# Nanobody mutations at a helical site on MntR

The site on the bacterial transcriptional regulator MntR is a mostly helical surface where hydrophobic side chains sit among glutamines, glutamates and lysines. A binder has to cover the nonpolar patches while finding partners for the polar groups it shields from water. Here the binder is a nanobody, and each design is compared with the current lead, the best sequence so far. All structures and binding outcomes are computational predictions, not measurements.

Target sequence: MLTSTLEDYLEAIIILTKKNKKARIKDIGQHLKVKNPSVVSAVSTLIENGYARQKRYSHVELTQKGRIAAEQIHQKHKTIAKFLKDILKIDEHTAKKDACKIEHIISPQTYKKILLALEETER

Starting nanobody: EVQLVESGGGLVQPGGSLRLSCAASGFTFDPQSAAWFRQAPGKEREGVSGIRLQTGRTYYADSVKGRFTISSDNAKNTVYLQMNSLRPEDTAVYYCARTFDYLGPPLSPSSYDYWGKGTLVTVSS

Predicted complex (target, then binder):
């Protein structure tokens, strides 16, 4: 079971990997606004659980298990943010902030209703 | 490792039917989209049909509407394409694809991250 904190790290790693080809400890800390010891601790936990591995020059790579988990979390964030912005008409900044919080706690039933609502606007 | 394996292709006469299957392994069940694409010799890969696996919503290219039906069996992690009233123009290699992204256009190849190797469908007399 992933904690919401570890989910944020997985999402940060996949975002940084897509942007820069590499996710370094320093960059993860800057992205999440946390200090390097916290990043090292979280990455160590991800490695122990098979989500990540650490390569030369202090960069972190996701395993296939880790990439799948990170993609799922990131998709959930994008979908919830779009619902808040497009359906509930929340400003983009607030929608993204709220989505970051909601994505960790939302039940599958509620998430499915959000998907159905988004599909209705597609006609 | 994630794998998508198509099956069910073959040779069939015009007016005939085939059912394609796409079995996925290496995924846990998640909200995701699946689709079928096809590519005829000398042509670009084109979207045929898509499905939002969480909600069941389906999408079809105009050229196949009313003849093709996409469906899924989530328990078997398998997506199907039932192809009826086949025409010579349906001859192509058919690929299945999947993505975690619910927001991209469902019949665009750029929306999909995971692809099968394809199965050949030939519709000929």
């Amino acid at each position: 079971m992933l904690t919401s904190t570890l989910e944020d790290y997985l999402e940060a790693i996949i975002i940084l990997t897509k942007k820069n080809k590499k996710a370094r400890i320093k960059d993860i800390g800057q992205h999440l606004k946390v200090k390097n010891p916290s990043v090292v601790s979280a990455v160590s936990t991800l490695i122990e659980n098979g989500y990540a591995r650490q390569k030369r020059y202090s960069h972190v790579e996701l395993t296939q298990k880790g990439r799948i988990a990170a993609e799922q979390i990131h998709q959930k964030h994008k979908t919830i943010a779009k619902f808040l912005k497009d359906i509930l008409k929340i400003d983009e900044h607030t929608a993204k902030k709220d989505a970051c919080k909601i994505e960790h706690i939302i039940s599958p039933q509620t998430y499915k209703k959000i998907l159905l609502a988004l599909e209705e606007t597609e006609r | 490792e994630v794998q998508l394996v198509e099956s069910g292709g073959g040779l069939v006469q015009p007016g005939g039917s085939l059912r394609l299957s796409c079995a996925a392994s290496g995924f846990t069940f998640d909200p995701q989209s699946a689709a079928w694409f096809r590519q005829a010799p000398g042509k670009e890969r084109e979207g045929v049909s898509g499905i939002r696996l969480q909600t069941g919503r389906t999408y079809y290219a105009d050229s196949v509407k009313g003849r093709f039906t996409i469906s899924s069996d989530n328990a078997k992690n398998t997506v199907y394409l039932q192809m009826n009233s086949l025409r010579p123009e349906d001859t192509a290699v058919y690929y299945c694809a999947r993505t975690f992204d619910y927001l991209g256009p469902p019949l665009s190849p750029s929306s999909y991250d995971y692809w099968g190797k394809g199965t050949l469908v030939t519709v000929s007399s």

Residues are numbered sequentially along each chain, without an antibody numbering scheme. All mutations are in the nanobody.

## Design 1: T55W/Y59N/Y102V

T55W/Y59N/Y102V ranks far worse than the starting nanobody, which remains the lead. In that lead, CDR2 residue T55 rests against target L116 and E119 and hydrogen-bonds to the glutamate, while nearby Y59 hydrogen-bonds to target E122. Y102 in CDR3 touches target L115 and makes a backbone hydrogen bond to target Q75.

The variant has no reliable predicted pose. Tryptophan may be too bulky for the threonine's place, and the shorter asparagine and valine may fall short of their partners.

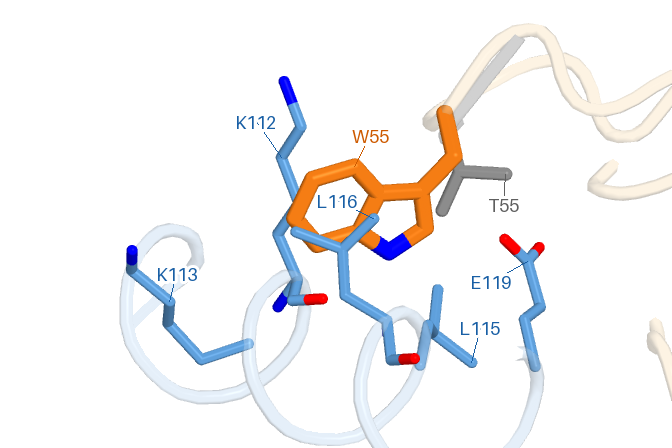
T55W overlaid on the earlier design's pose near target L115, L116 and E119, with the old side chain gray, the new one orange and target residues blue. In every panel, a dashed line is a polar contact in that particular model; the description keeps to bonds found in a majority of the models.

## Design 2: D30H/Y102K/L103H

With D30H/Y102K/L103H, the nanobody ranks far worse. The lead's D30, in CDR1, hydrogen-bonds to target Q72, and its L103, in CDR3, lies against target K78 and K82. Lysine stems are nonpolar and can accommodate a leucine. A new lysine at binder position 102 could be repelled by their charged tips, although the complex is too uncertain to show this.

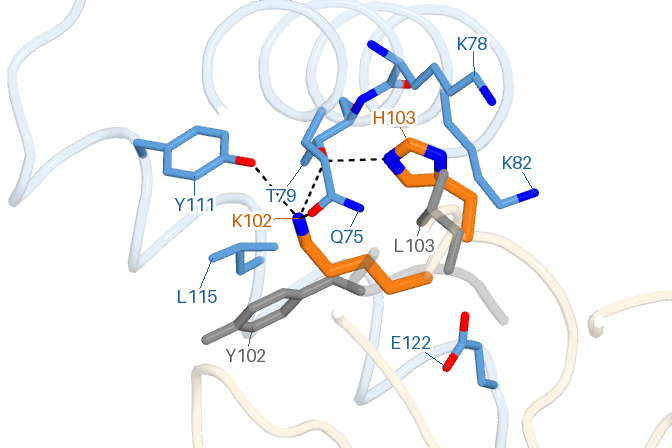
L103H and Y102K with target Q75, K78, K82 and L115.

## Design 3: D30S/R57K/L103M

The chemically milder set D30S/R57K/L103M also ranks far worse. In the lead, CDR2 residue R57 lies along target E119, hydrogen-bonds to its backbone and forms a salt bridge with target E122. Lysine keeps the charge but lacks arginine's broad array of hydrogen-bond donors. That may matter, but so may the shorter serine at binder position 30 or the more flexible methionine at 103, and no dependable pose tells them apart.

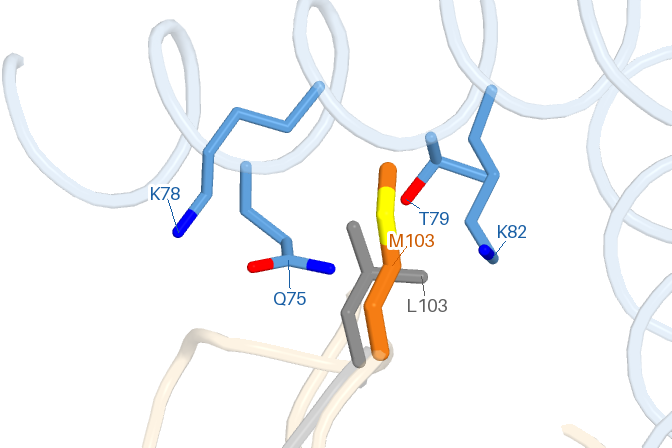
L103M beside target Q75, K78, T79 and K82.

## Design 4: F100P/Y114M

F100P/Y114M ranks far worse than the lead. The CDR3 ring of F100 normally covers target I68, E71 and Q72, and binder Y114 hydrogen-bonds to target R67 and E71. Proline offers less surface and constrains the backbone, while methionine has no hydroxyl. Weakening these neighboring contacts together could explain why the variant cannot be placed with confidence.

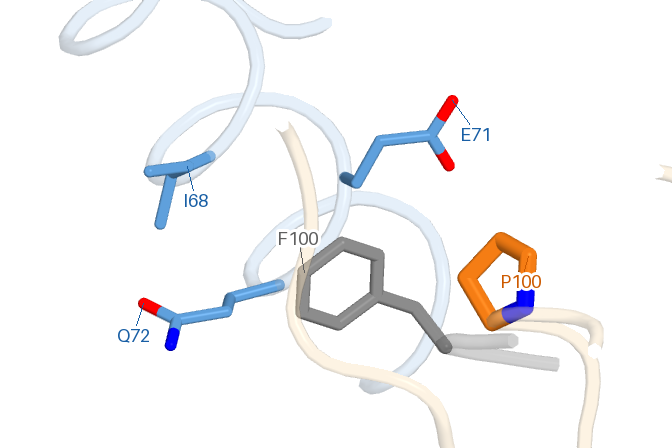
F100P next to target I68, E71 and Q72.

## Design 5: Y59H/Y114N

Replacing two tyrosines through Y59H/Y114N gives a design that ranks worse, again without a trustworthy pose. Histidine and asparagine can both form hydrogen bonds, but neither reaches as far as tyrosine. The bonds from CDR2 to target E122, and from CDR3 to target R67 and E71, may depend on that reach.

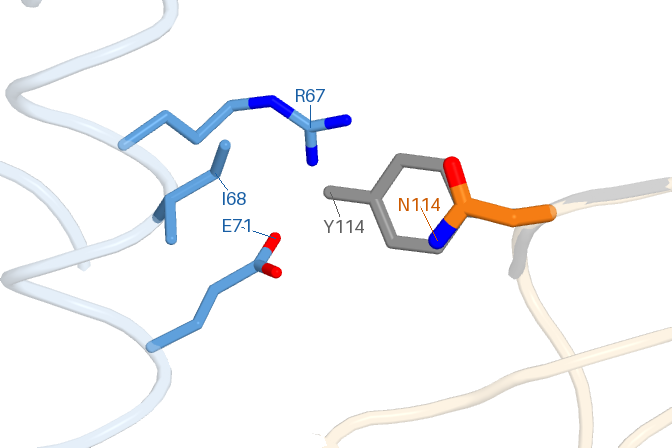
Y114N overlaid on the earlier design's pose near target R67, I68 and E71.

## Design 6: R52K/F100L/L103K

For R52K/F100L/L103K the ranking is far worse, so the starting sequence stays in front. Its R52, in CDR2, forms a salt bridge with target E122, which lysine might make less readily. F100L removes the ring over target I68, and L103K brings positive charge toward target K78 and K82. Any of these could contribute, and the new contacts are too uncertain to read.

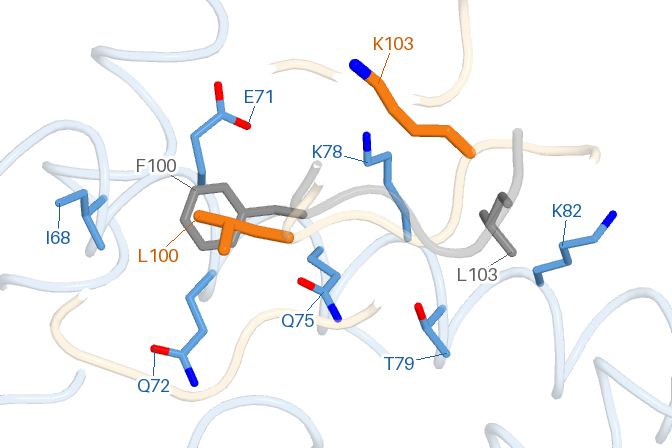
F100L and L103K with target I68, E71, Q72, K78 and K82.

## Design 7: Q54I/Y102N

Q54I/Y102N ranks better and becomes the current lead. In CDR2, Q54 packs only against target L115, whereas I54 also reaches target Y111 and K112. A branched hydrocarbon plausibly suits this patch of ring, leucine and lysine stem better than an amide does.

In CDR3, N102 keeps the contact with target L115 and hydrogen-bonds to both Q75 and T79 of the target, as befits a small donor and acceptor. Elsewhere, binder V2 loses its backbone bond to target Q64, and binder D101 its salt bridge with target K78. The new contacts seem to outweigh these losses, though neither mutation is tested alone.

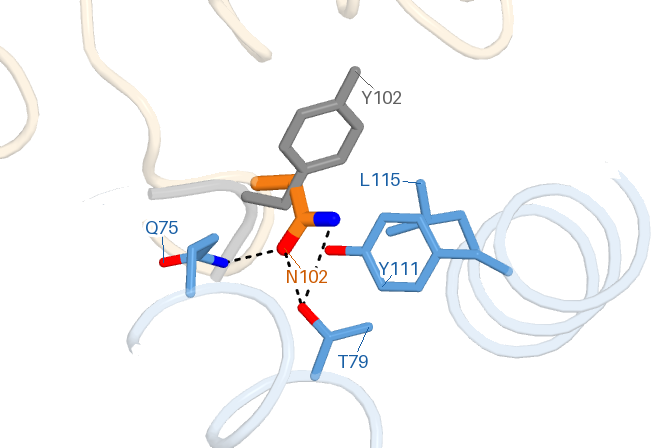
Y102N among target Q75, T79, Y111 and L115.

## Design 8: F100L/N102Y/L103F

The CDR3 combination F100L/N102Y/L103F ranks worse than the new lead. L100 still touches target I68 and E71 but gives up the phenylalanine's contacts with target Q72 and Q75. The restored Y102 hydrogen-bonds to target E119 and, through its backbone, to Q75, but drops the bond to T79. F103 spreads over target Q75, K78, T79 and K82.

Binder D101 regains its salt bridge, while binder Q32 and I54 both lose their hold on target Y111. The added aromatic contacts apparently do not make up for what is lost.

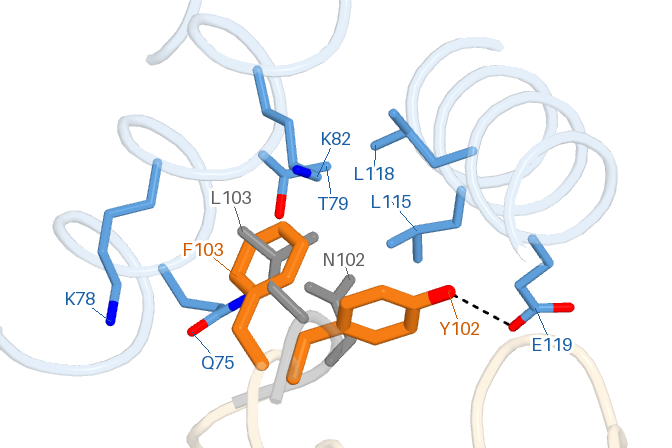
L103F and N102Y with target Q75, K78, T79, K82, L115 and E119.

## Design 9: R57M/D101R

R57M/D101R ranks far worse and yields no credible pose. Methionine can mimic the stem of binder R57 along target E119, but not its salt bridge to target E122, although it does remove a like charge near target R123. The lead's D101 only grazes target Q75, yet an arginine there could be repelled by target K78. Both mutations may therefore spoil the charge pairing.

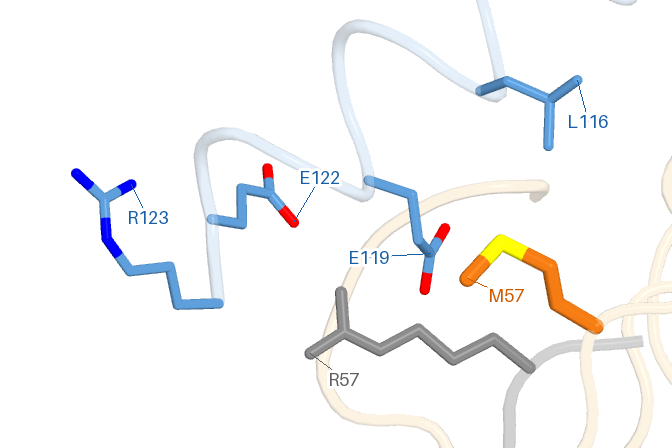
R57M near target L116, E119, E122 and R123.

## Design 10: I54K/Y59D

Adding charges to CDR2 with I54K/Y59D produces a design that ranks far worse. The lead's I54 sits against target Y111, K112 and L115, and its Y59 hydrogen-bonds to target E122. The mutations would put a lysine beside a lysine and an aspartate near a glutamate. Repulsion is a reasonable inference, though the binding geometry is unresolved.

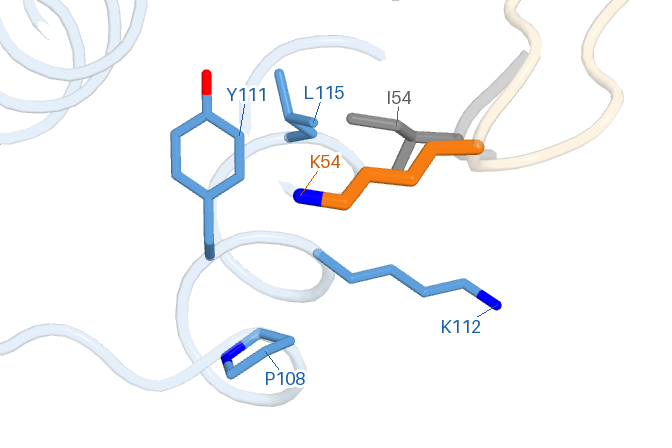
I54K overlaid on the earlier design's pose near target Y111, K112 and L115.

## Design 11: I54T/F100V

I54T/F100V ranks far worse, with no well-defined complex. Both mutations shrink hydrophobic side chains. Threonine brings a hydroxyl to the patch around target L115, and valine is probably too short to span target I68, E71, Q72 and Q75 as binder F100 does.

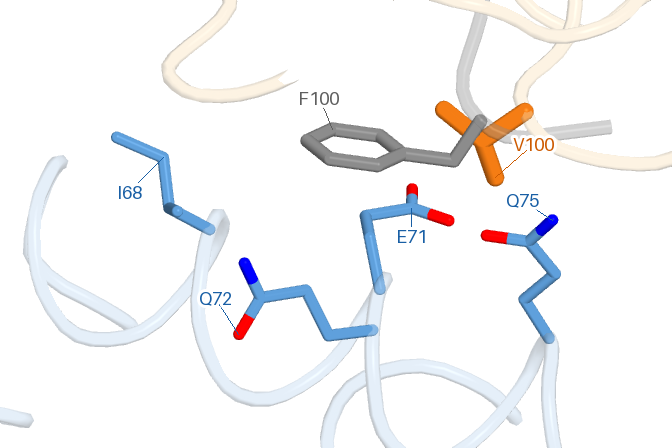
F100V beside target I68, E71, Q72 and Q75.

## Design 12: Q32Y/S33T/D101S

The nanobody ranks worse with Q32Y/S33T/D101S. In CDR1, Q32 hydrogen-bonds to target Y111, whereas Y32 merely brushes target Q72. Binder position 33 has no stable contact before or after, and position 101 stays marginal.

CDR2 also changes partners. R52 and Y59 gain polar contacts with target E119, but T55 loses its bond to that glutamate and its packing on target L115, and I54 leaves target Y111. A looser grip around Y111 may account for the decline.

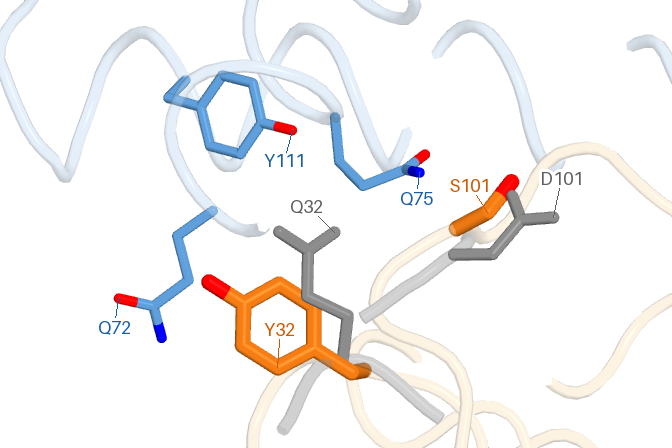
Q32Y and D101S with target Q72, Q75 and Y111.

## Design 13: F100L/D101G

F100L/D101G also ranks worse, leaving design 7 as the lead. L100 keeps target I68, E71 and Q72 but misses Q75, which G101 only skims, like the aspartate before it. Binder R52 gains a salt bridge with target E122, but the hydrogen bonds from binder Q32 to target Y111 and from binder N102 to target T79 disappear. A smaller side chain next to a flexible glycine may seat CDR3 less firmly.

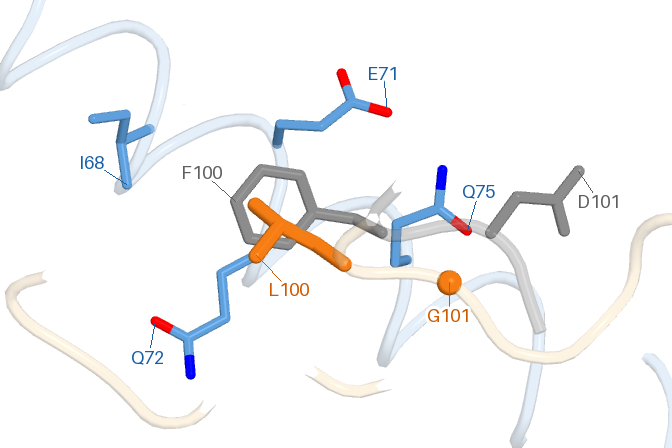
F100L and D101G near target I68, E71, Q72 and Q75.

## Design 14: F29K/Q32E/G104A

F29K/Q32E/G104A ranks better and takes over as the current lead. In CDR1, K29 keeps the phenylalanine's contact with target I68 and extends to Q72, presumably using its long stem. E32 preserves the hydrogen bond to target Y111 and now packs against it too, and a carboxylate is a good acceptor for a tyrosine hydroxyl.

Like the glycine it replaces, A104 in CDR3 makes no lasting target contact, though it might stiffen the loop. Binder D101 and Y114 recover their bonds to target K78 and E71, respectively. The gain cannot be assigned to a single mutation.

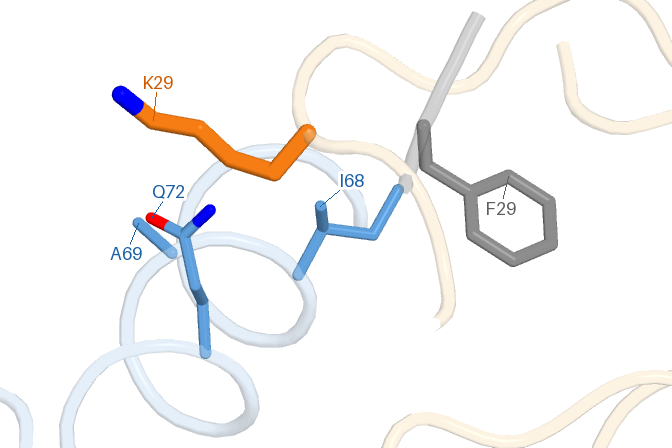
F29K beside target I68, A69 and Q72.

## Design 15: S33T/P106I/S108P

With S33T/P106I/S108P the design ranks better again and is carried forward. None of these positions, 33 in CDR1 or 106 and 108 in CDR3, touches the target consistently before or after, so direct contacts do not explain the result.

Binder R52 now packs along target E119 and forms salt bridges with both E119 and E122. Meanwhile binder R57 loses its bond to the E119 backbone, and binder D101 and L103 let go of target K78. Moving a proline could alter loop shape and shift the fit. S33T also appears in design 12, which ranks worse, so its own effect is unclear.

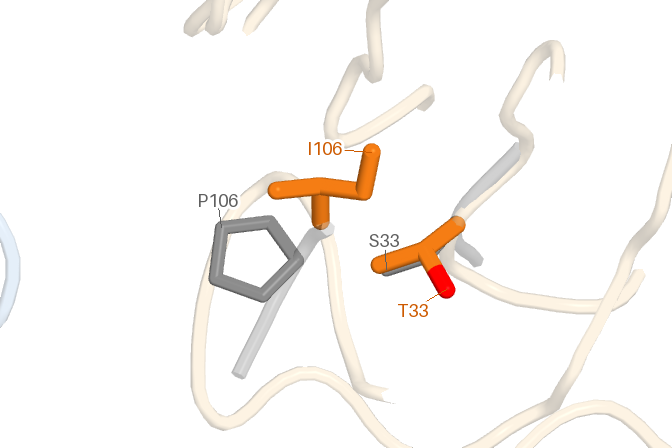
S33T and P106I, with no target residue close enough to be drawn.

## Design 16: I54H/T55S

I54H/T55S ranks far worse than the current lead, and its pose is unreliable. The lead's I54 and T55 together cover target Y111, K112, L115, L116 and E119. Histidine is flatter and more polar than isoleucine. Serine retains a hydroxyl for E119 but lacks threonine's methyl group, so both mutations probably weaken the nonpolar packing.

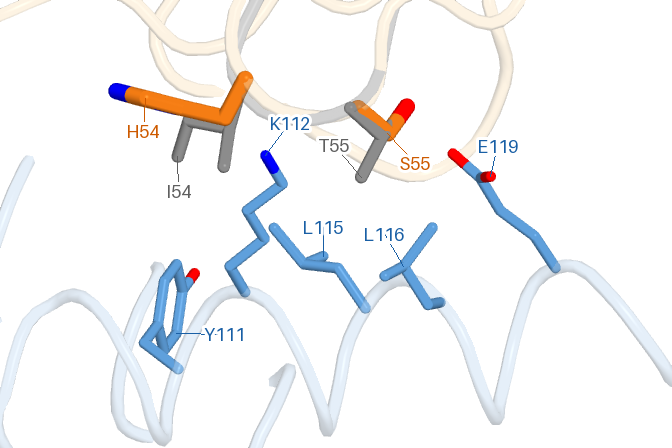
I54H and T55S overlaid on the earlier design's pose near target Y111, K112, L115, L116 and E119.

## The resulting nanobody

Design 15 is the best overall. It carries F29K/Q32E/S33T/Q54I/Y102N/G104A/P106I/S108P, ranks far better than the start and has a confidently predicted interface.

Final sequence: EVQLVESGGGLVQPGGSLRLSCAASGFTKDPETAAWFRQAPGKEREGVSGIRLITGRTYYADSVKGRFTISSDNAKNTVYLQMNSLRPEDTAVYYCARTFDNLAPILPPSSYDYWGKGTLVTVSS

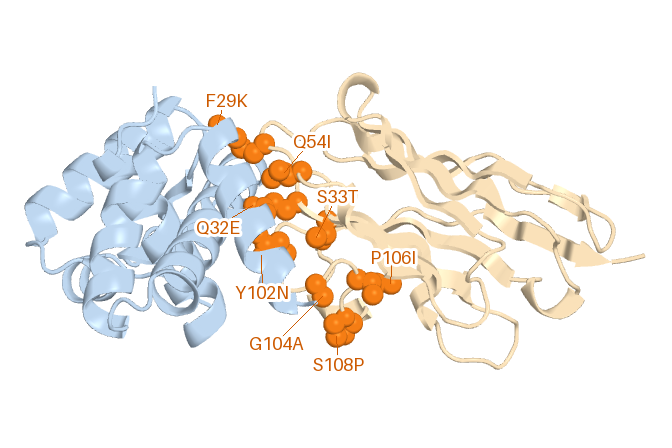
The whole final complex, with the target pale blue, the nanobody pale orange and side chains that differ from the start as orange spheres.

## What the predictions favor at this site

The predictions favor two packed patches supported by polar contacts, although the mutations always come in groups and single-position preferences are inferences. One patch, target Y111, K112, L115 and L116, suits a branched hydrophobe at binder position 54 with threonine at 55. The other, target I68, E71 and Q72, suits phenylalanine at binder position 100, flanked by the long side chain of K29.

Around these, the models favor an acceptor such as binder E32 for target Y111, a small amide at binder position 102 for target Q75 and T79, and arginines at binder positions 52 and 57 for target E119 and E122. Contacts with target K78 appear dispensable, and like charges persist between binder R57 and target R123 and between binder D113 and target E71.

The changes to avoid, judging by these predictions, are shrinking binder F100, making I54 polar, and replacing T55, Y59, Y114 or either arginine, since every design that does so ranks worse. New charges facing like charges on the target are also suspect.